# Mutating a nanobody against HypA

The target was the bacterial hydrogenase maturation factor HypA: MHELPLTKSILEMAIKYAQRTDSRKVVTIVLRLGALRDIKKEWIQHYFNYISKGTIAEDAEILIIPDPIVCRCNDCGKDFEIDRDGYACEEILCPNCSTRNYTLISGTKFQIEGIEVI

The starting nanobody, numbered sequentially along its chain, was: QVQLQESGGGLVQAGGSLRLSCTYSGQTFSLFRFGWFRQAPGKERETVATIRLYTGATQYADAVKGRFTISRDNAKDTVYLEMNSLKPEDTAVYYCASAEGFSRREEYDNWGQGTQVTVSS

Computed backbone of the complex, before any changes:
């Protein structure tokens, strides 16, 4: 339940960036969003539109880039991707060595990767 | 860092076609936009076409709309400019450029060396 404060933080960071670059408007914000996060893309844009009113980031487009679920096998060191439905299923094995001995290395990001200004 | 290399330029007769390629390499995970630009002798460099990485959205200069097509092949790390119905006015050095995620809309961080396109009548 940290997504609402994170969206407010995104707005704050976008405004700071535009101010530091002497820009008059934020037009696009690129957000990396983990596949393990239970957030609807449309909800982020709608909430952002509400909180951004009256700012130089008003109605900036939120562009979502997925952060896929990637695991690293602890036995062979290879990385492998699984989808969200597969992650919820405990039968996932390393495709190279069939072990259950692996570590999650991505899928939980919620961070700005870009801000486009004018 | 990101490196860009153009290819596919050359001499072509009016009405002809060329496809320019821009191969990119290096730390490409931060790229947000690509653009093709051109500069004729004695003229300002101008935007020809742009493409946004994650949406695929394209924009074209009025002078090339309907004749040129920008596209990206993620598997080959290449951006293309398909140029059809070429006119002598299209003669220029064509540049590929890319912009990272923190940028002004019209600013590009990385530029290729350019490739000459000459259209004869």
């Amino acid at each position: 339940m940290h997504e609402l404060p994170l969206t407010k933080s995104i707005l704050e960071m976008a405004i700071k960036y535009a101010q530091r670059t002497d820009s008059r408007k934020v037009v696009t914000i690129v957000l990396r969003l983990g596949a393990l996060r239970d957030i609807k893309k449309e909800w982020i844009q709608h909430y952002f539109n509400y909180i951004s009113k009256g700012t130089i980031a008003e109605d900036a487009e939120i562009l979502i880039i997925p952060d896929p679920i990637v695991c690293r096998c602890n036995d062979c060191g290879k990385d492998f991707e699984i989808d969200r439905d597969g992650y919820a299923c405990e039968e996932i094995l390393c495709p190279n060595c069939s072990t259950r001995n692996y570590t999650l290395i991505s899928g939980t990001k919620f961070q700005i990767e870009g801000i486009e200004v004018i | 860092q990101v490196q860009l290399q153009e290819s596919g330029g050359g001499l072509v007769q009016a009405g002809g076609s060329l496809r320019l390629s821009c191969t990119y390499s290096g730390q490409t995970f931060s790229l947000f936009r690509f653009g093709w630009f051109r500069q004729a002798p004695g003229k300002e460099r101008e935007t020809v076409a742009t493409i946004r990485l994650y949406t695929g959205a394209t924009q074209y200069a009025d002078a090339v709309k309907g004749r040129f097509t920008i596209s990206r092949d993620n598997a080959k790390d290449t951006v293309y400019l398909e140029m059809n119905s070429l006119k002598p006015e299209d003669t220029a050095v064509y540049y590929c450029a890319s912009a990272e995620g923190f940028s002004r809309r019209e600013e590009y961080d990385n530029w290729g060396q350019g490739t000459q396109v000459t259209v004869s009548s």

All structures and binding effects described here were computed, and none was measured.

## Arg52 to Asn, Tyr54 to Phe, Phe102 to His, Arg105 to Lys

When it came to this mutant, predicted binding got far worse, and no reliable pose emerged. In the starting nanobody, Arg52 in CDR2 and Arg105 in CDR3 formed salt bridges with target Glu116. Binder Tyr54 rested on target Ile65, and binder Phe102 lay against target Tyr17 and the strand from Ile112 to Ile115. Histidine's smaller, more polar ring may have suited that patch poorly, but no mutation was isolated. The starting sequence remained the working design.

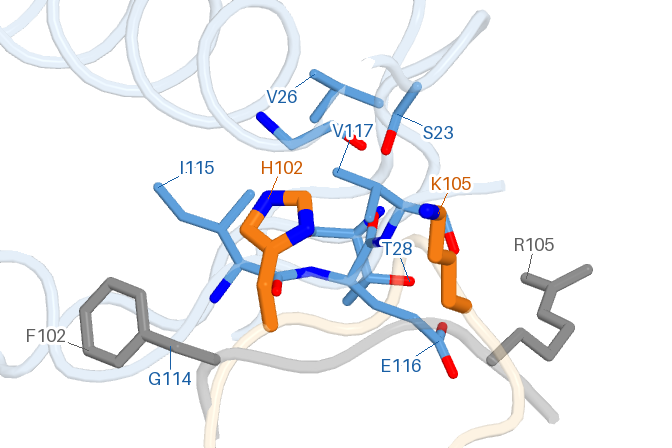
Phe102 to His and Arg105 to Lys are overlaid on the earlier pose near target Gly114 to Val117, with old side chains gray, new ones orange and target residues blue. Only one of the repeated predictions is pictured each time, with dashes for its possible hydrogen bonds; some don't hold up in repeat predictions, and the text doesn't count them.

## Arg52 to Lys, Gly101 to Tyr, Arg104 to Tyr, Arg105 to Glu

These mutations likely disfavored complex formation strongly, and the mutant could not be placed with confidence. Binder Arg104 had hydrogen-bonded to target Ser23 and the backbone of Thr21, an arrangement tyrosine would struggle to copy. Glutamate at binder position 105 may also have been repelled by target Glu116.

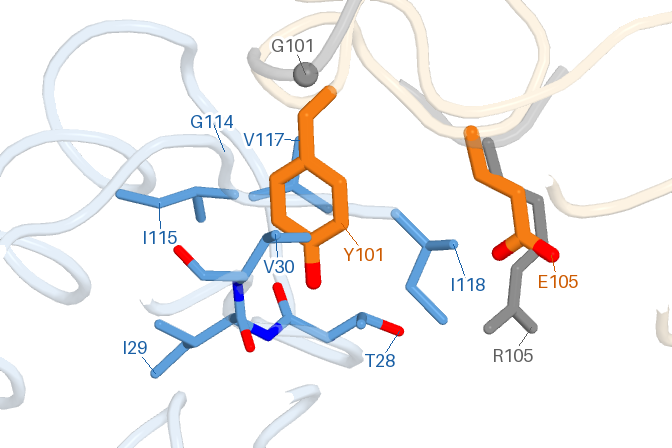
Arg105 to Glu and Gly101 to Tyr are overlaid on the earlier pose, with target Thr28, Val30, Ile115 and Val117.

## Gly101 to Ala, Ser103 to Glu, Arg104 to Tyr, Arg105 to His

Provided these mutations were present, the binder's hold was predicted to loosen greatly, with no dependable pose. Binder residues 101, 103 and 105 had made backbone hydrogen bonds along the target strand carrying Ile115 and Val117. Such pairing does not use side chains directly, but it needs room for them, and glutamate at 103 may have been hard to accommodate.

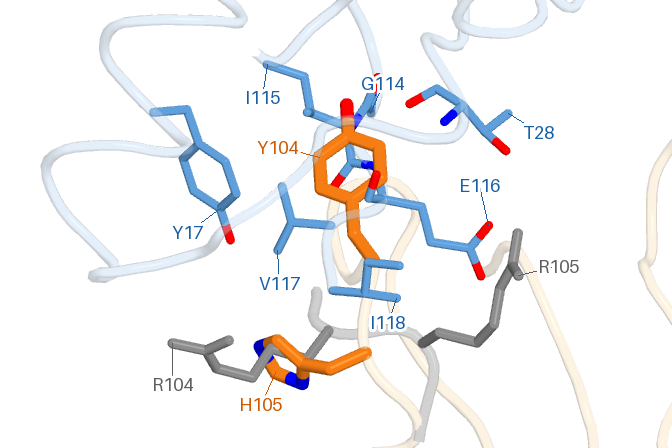
Arg104 to Tyr and Arg105 to His are overlaid on the earlier pose, with target Tyr17 and Glu116 to Ile118.

## Phe32 to Leu, Arg33 to Val, Phe102 to Trp, Arg104 to Tyr

Now, for this set, modelled binding fell sharply, and the pose was uncertain. In CDR1, binder Phe32 had covered target Thr28, Val30, Leu63 and Glu116, while binder Arg33 formed a salt bridge with Glu116. Valine could not supply that charge, and tryptophan may have been too large for the site of binder Phe102.

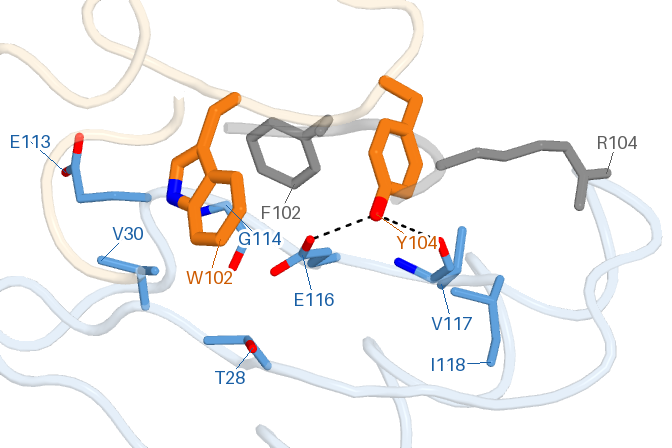
Phe102 to Trp and Arg104 to Tyr are shown with target Glu113, Gly114, Glu116 and Val117.

## Tyr54 to Arg, Gly101 to Asn, Arg105 to Tyr

This combination likely worked heavily against complex formation, and it gave no trustworthy pose. Arginine replaced the binder ring that had rested on target Ile65, plausibly a poor exchange beside a hydrophobic residue. The charge at binder position 105 was also removed, though its share in the result was unknown.

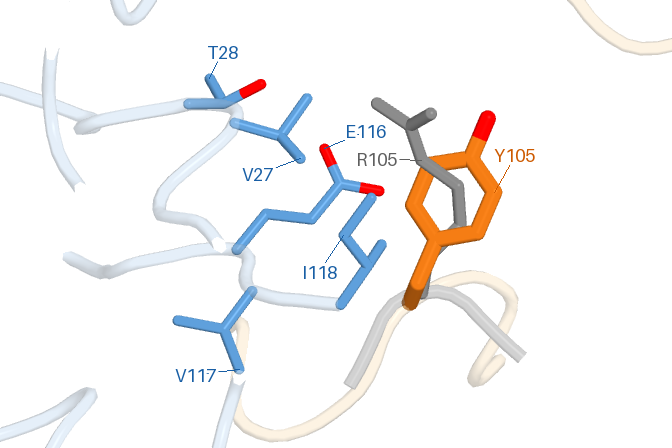
Arg105 to Tyr is shown with target Val27, Thr28 and Glu116 to Ile118.

## Tyr54 to Leu, Thr55 to Ala, Ser103 to Trp, Arg104 to Leu

With these in place, the expected hold became much weaker, and no clear pose was found. Tryptophan may have crowded the backbone pairing at binder position 103, and leucine lacked the hydrogen-bonding groups of binder Arg104. In CDR2, both replacements shrank side chains that had touched target Ile65 or Leu63.

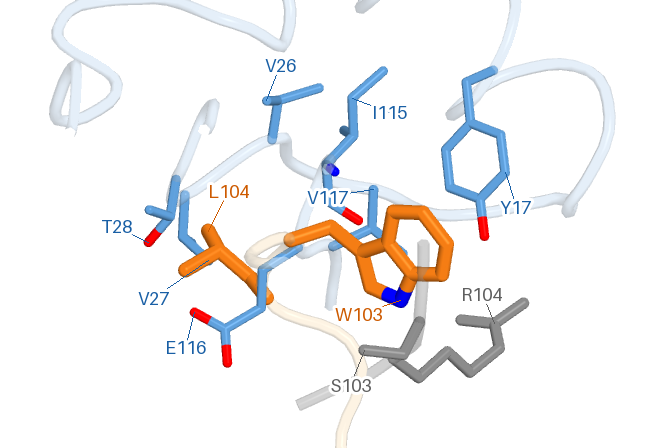
Ser103 to Trp and Arg104 to Leu are overlaid on the earlier pose, with target Tyr17 and Ile115 to Val117.

## Arg52 to Val, Tyr54 to Arg, Gly101 to Leu, Arg105 to Lys

As for this mutant, predicted binding got far worse, without a convincing pose. Lysine kept the charge at binder position 105, but valine could not reproduce the salt bridge from binder Arg52 to target Glu116. The ring that had met target Ile65 was again absent, a possible cause shared with earlier mutants.

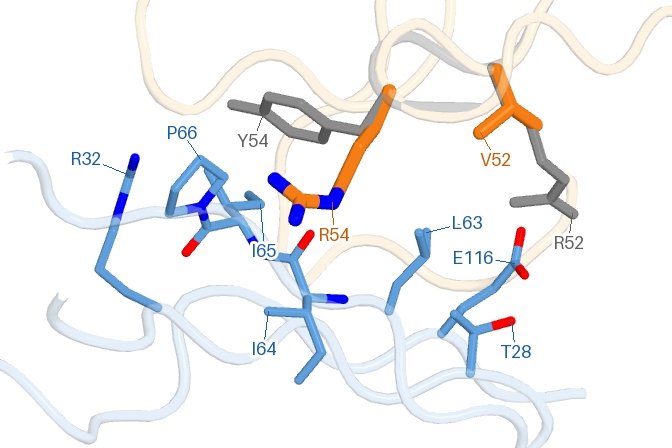
Tyr54 to Arg and Arg52 to Val are overlaid on the earlier pose, with target Arg32, Leu63, Ile65 and Glu116.

## Arg52 to Gly, Tyr54 to Met, Thr55 to Ile, Arg104 to Asn

These mutations likely disfavored the complex by a wide margin, leaving its geometry unresolved. Methionine and isoleucine kept a hydrophobic surface in CDR2, but that did not suffice in this combination. Asparagine can form hydrogen bonds, yet it may have been too short to reach target Thr21 and Ser23 from binder position 104.

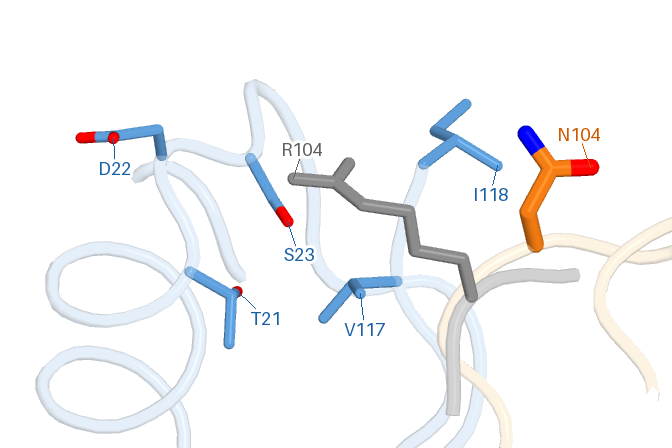
Arg104 to Asn is overlaid on the earlier pose, with target Thr21, Asp22, Ser23 and Val117.

## Phe32 to Tyr, Ala57 to Ser, Ala99 to Arg, Ser103 to Gly

Provided these mutations were present, the binder's hold was predicted to tighten. Binder Ala99 had made no lasting contact, whereas Arg99 formed a salt bridge with target Glu116, and binder Arg52 lost its own. Binder Gly103 kept the pairing with target Ile115 and Val117 and added a hydrogen bond from its backbone to Tyr17, perhaps because glycine allowed a closer approach.

Binder Tyr32 still touched target Val30 and Leu63, though no longer Thr28 or Glu116, and binder Ser57 stayed out of contact. The gain could not be assigned to any single mutation, and this mutant became the working design.

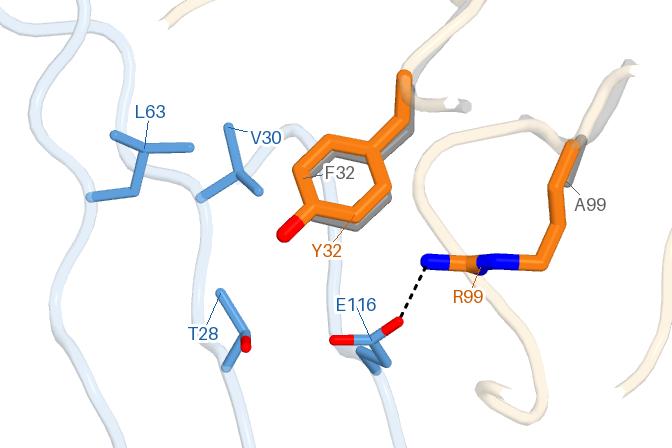
Phe32 to Tyr and Ala99 to Arg are shown with target Thr28, Val30, Leu63 and Glu116.

## Tyr32 to His, Tyr54 to Phe, Gly101 to Lys, Phe102 to Tyr

When it came to this set, computed binding dropped far below that of the working design, and no pose was credible. The binder rings facing target Val30, Leu63, Ile65 and Tyr17 all stayed aromatic but changed in size or polarity. These sites may have required more than simply a ring, although lysine's effect could not be separated from theirs.

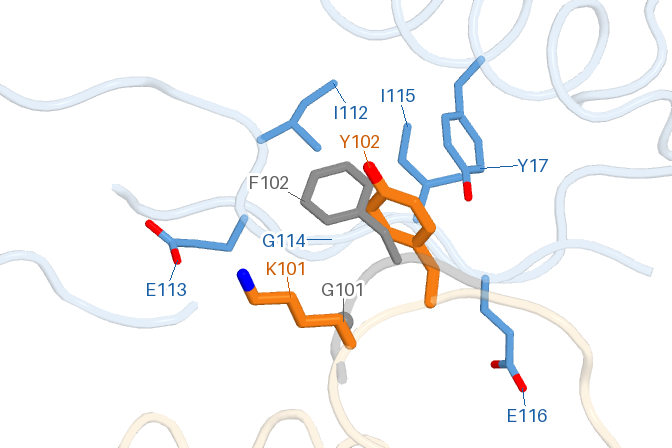
Phe102 to Tyr and Gly101 to Lys are shown with target Tyr17 and Ile112 to Glu116.

## Thr55 to Lys, Gly101 to Lys, Glu106 to Asp

This trio likely favored complex formation. Binder Lys101 kept the backbone bond to target Ile115 and added a salt bridge with Glu113, despite lying near the like charge of target Arg32. Binder Lys55 lay against target Leu63, which threonine had only grazed, while binder position 106 remained uninvolved.

Lys101 had also been in the previous mutant, so that loss probably involved the ring changes. All three mutations entered the working design.

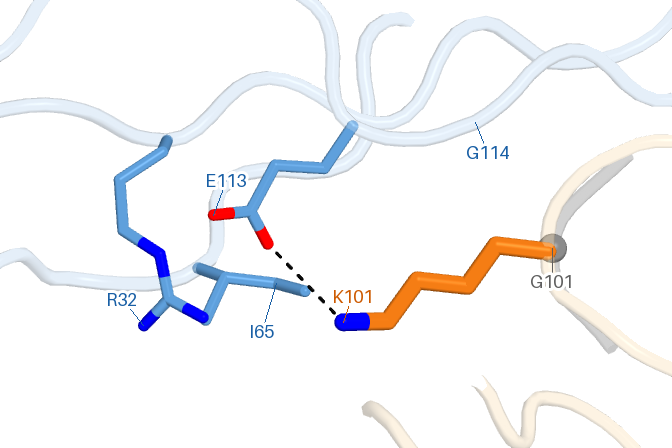
Gly101 to Lys is shown with target Arg32, Ile65, Glu113 and Gly114.

## Lys55 to Arg, Phe102 to Ile, Gly103 to Ser, Asp106 to Gly

With these present, the predicted hold loosened greatly, and the binder took a different pose. Binder Ile102 left the phenylalanine's site around target Tyr17 for Val27 and Ile118, pairing its backbone with Val117. Binder Ser103 lost the glycine's hydrogen bonds, and Gly106 made no regular contact. Binder Arg55 gained a hydrogen bond to target Thr28 and salt bridges with Glu61 and Glu116, which apparently could not offset the displacement of CDR3.

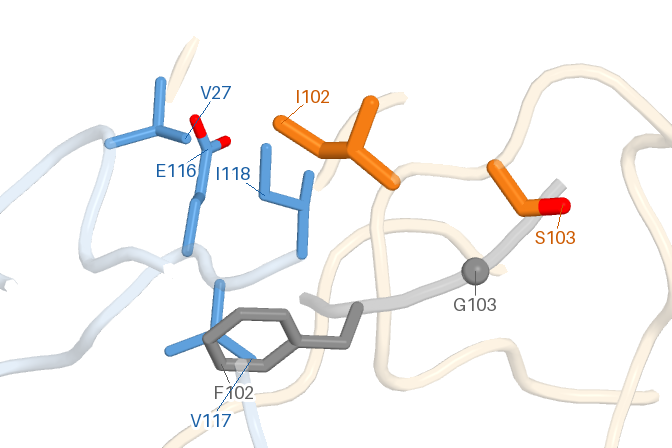
Phe102 to Ile and Gly103 to Ser are shown with the old binder overlaid on the new pose, beside target Val27 and Glu116 to Ile118.

## Tyr32 to Ala, Arg52 to Ala, Tyr54 to Trp, Phe102 to Arg

Now, for this mutant, modelled binding got much worse, with no reliable placement. In the working design, binder Tyr32 touched target Val30 and hydrogen-bonded to Glu116, while binder Arg52 had come to pair with Glu61. Alanines could do neither job, and arginine at binder position 102 brought charge to a site that had suited a nonpolar ring.

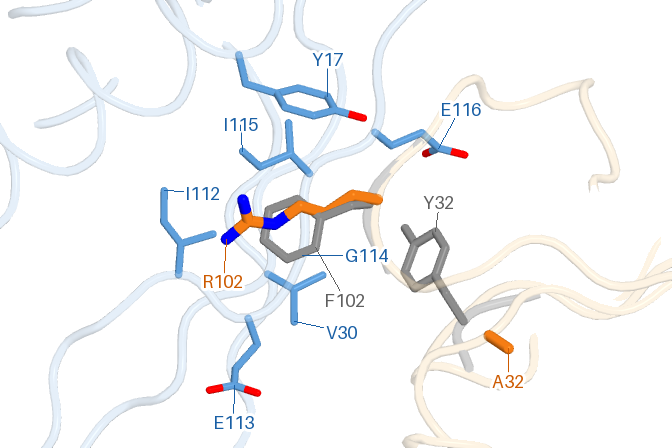
Phe102 to Arg and Tyr32 to Ala are shown with target Tyr17, Val30 and Ile112 to Glu116.

## Arg52 to Asn, Leu53 to Arg, Arg105 to Val

These mutations likely disfavored complex formation severely, and the pose was indeterminate. They removed the binder arginines paired with target Glu61 and Glu116, and put a charge at binder position 53, which had made no persistent contact. The old contacts could not show which change mattered.

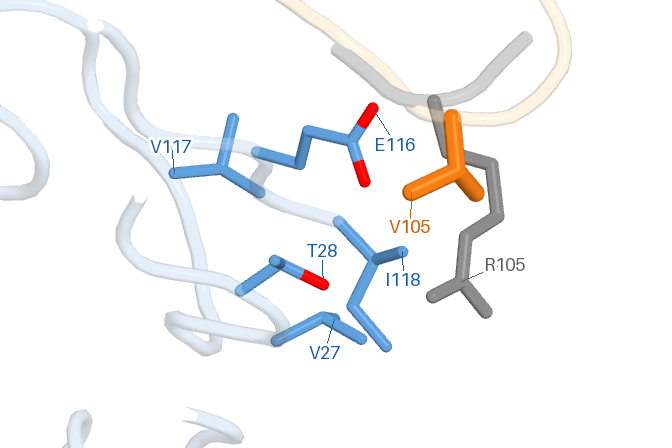
Arg105 to Val is shown with target Val27, Thr28 and Glu116 to Ile118.

## Ser30 to Asp, Arg52 to Asn, Glu100 to Gly, Arg105 to Val

Provided this set was present, the binder's hold was expected to tighten. Binder Val105 gave up the salt bridge but kept the backbone bond to target Val117 and nestled against Glu116 and Ile118. Binder Lys101 gained contact with target Ile65, whereas binder Asp30, Asn52 and Gly100 made no stable contact.

Asn52 and Val105 were shared with the previous mutant, so the difference lay in keeping Leu53, adding Asp30 and Gly100, or both. Direct contacts did not explain it. This mutant became the working design.

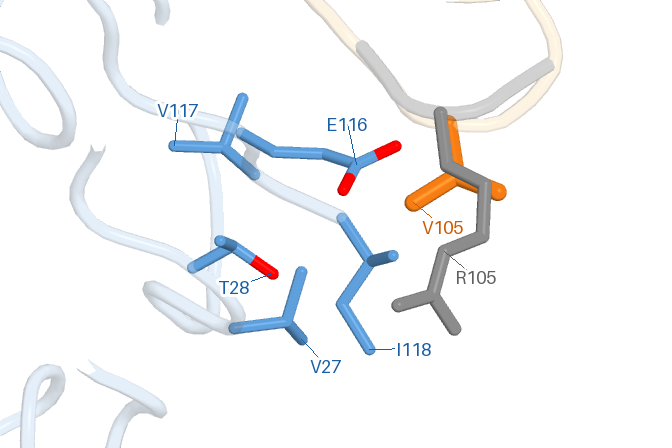
Arg105 to Val is shown with target Val27, Thr28 and Glu116 to Ile118.

## Tyr32 to Phe, Tyr54 to Phe, Phe102 to Ile, Gly103 to Ser

When it came to these mutations, predicted binding got far worse, and no firm pose was obtained. Phenylalanine at binder position 32 could not keep the tyrosine's hydrogen bond to target Glu116, and binder position 54 also lost its hydroxyl. The Ile102 and Ser103 pair had already accompanied a displaced CDR3 and may have disturbed it again.

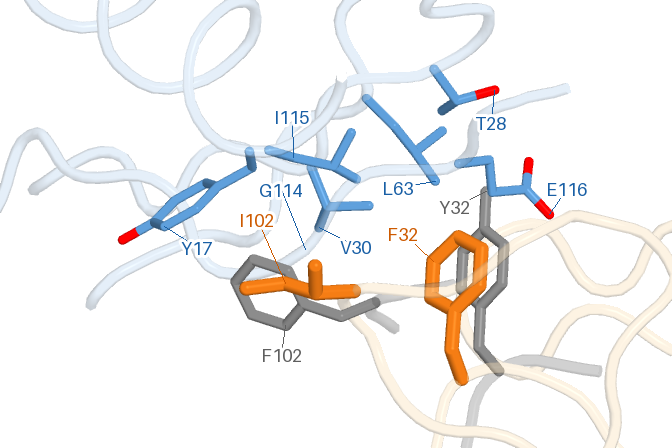
Phe102 to Ile and Tyr32 to Phe are shown with target Tyr17, Val30, Leu63 and Glu116.

## The final design and what HypA favored

The best design was the working design that gained Asp30, Asn52, Gly100 and Val105. It also carried Tyr32, Lys55, Ser57, Arg99, Lys101, Gly103 and Asp106. Its modelled interface was confident, and it was predicted to bind far better than the starting nanobody.

Its sequence was: QVQLQESGGGLVQAGGSLRLSCTYSGQTFDLYRFGWFRQAPGKERETVATINLYKGSTQYADAVKGRFTISRDNAKDTVYLEMNSLKPEDTAVYYCASRGKFGRVDEYDNWGQGTQVTVSS

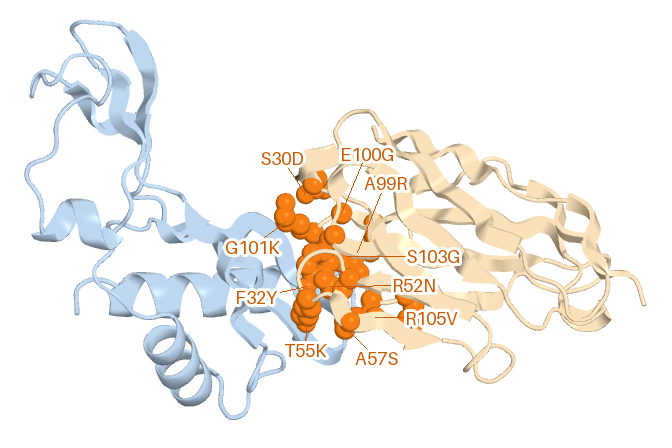
The final complex is shown with the target pale blue, the binder pale orange and side chains that differ from the start as orange spheres.

The predictions favored a CDR3 whose backbone paired with target Ile115 and Val117 through binder positions 101, 103 and 105. The preferred side chains were lysine at 101, lying along target Val30, Ile65 and Glu113, phenylalanine at 102 against Tyr17 and the strand, and glycine at 103. Binder Arg104 reached the target from Thr21 to Ser23, and a compact hydrophobic valine served at 105.

Around that core, the predictions favored binder Arg33, Arg99 and the Tyr32 hydroxyl at target Glu116, with binder Lys55 meeting Glu61 and Thr28. Binder tyrosines 32 and 54 covered the hydrophobic patch of target Val30, Leu63 and Ile65. The starting arginines at 52 and 105 were dispensable in the final context.

The changes to avoid were bulk at binder position 103 and replacement of binder Tyr54, Phe102 or Arg104. Every such mutant was predicted to bind far worse, although each carried other mutations too.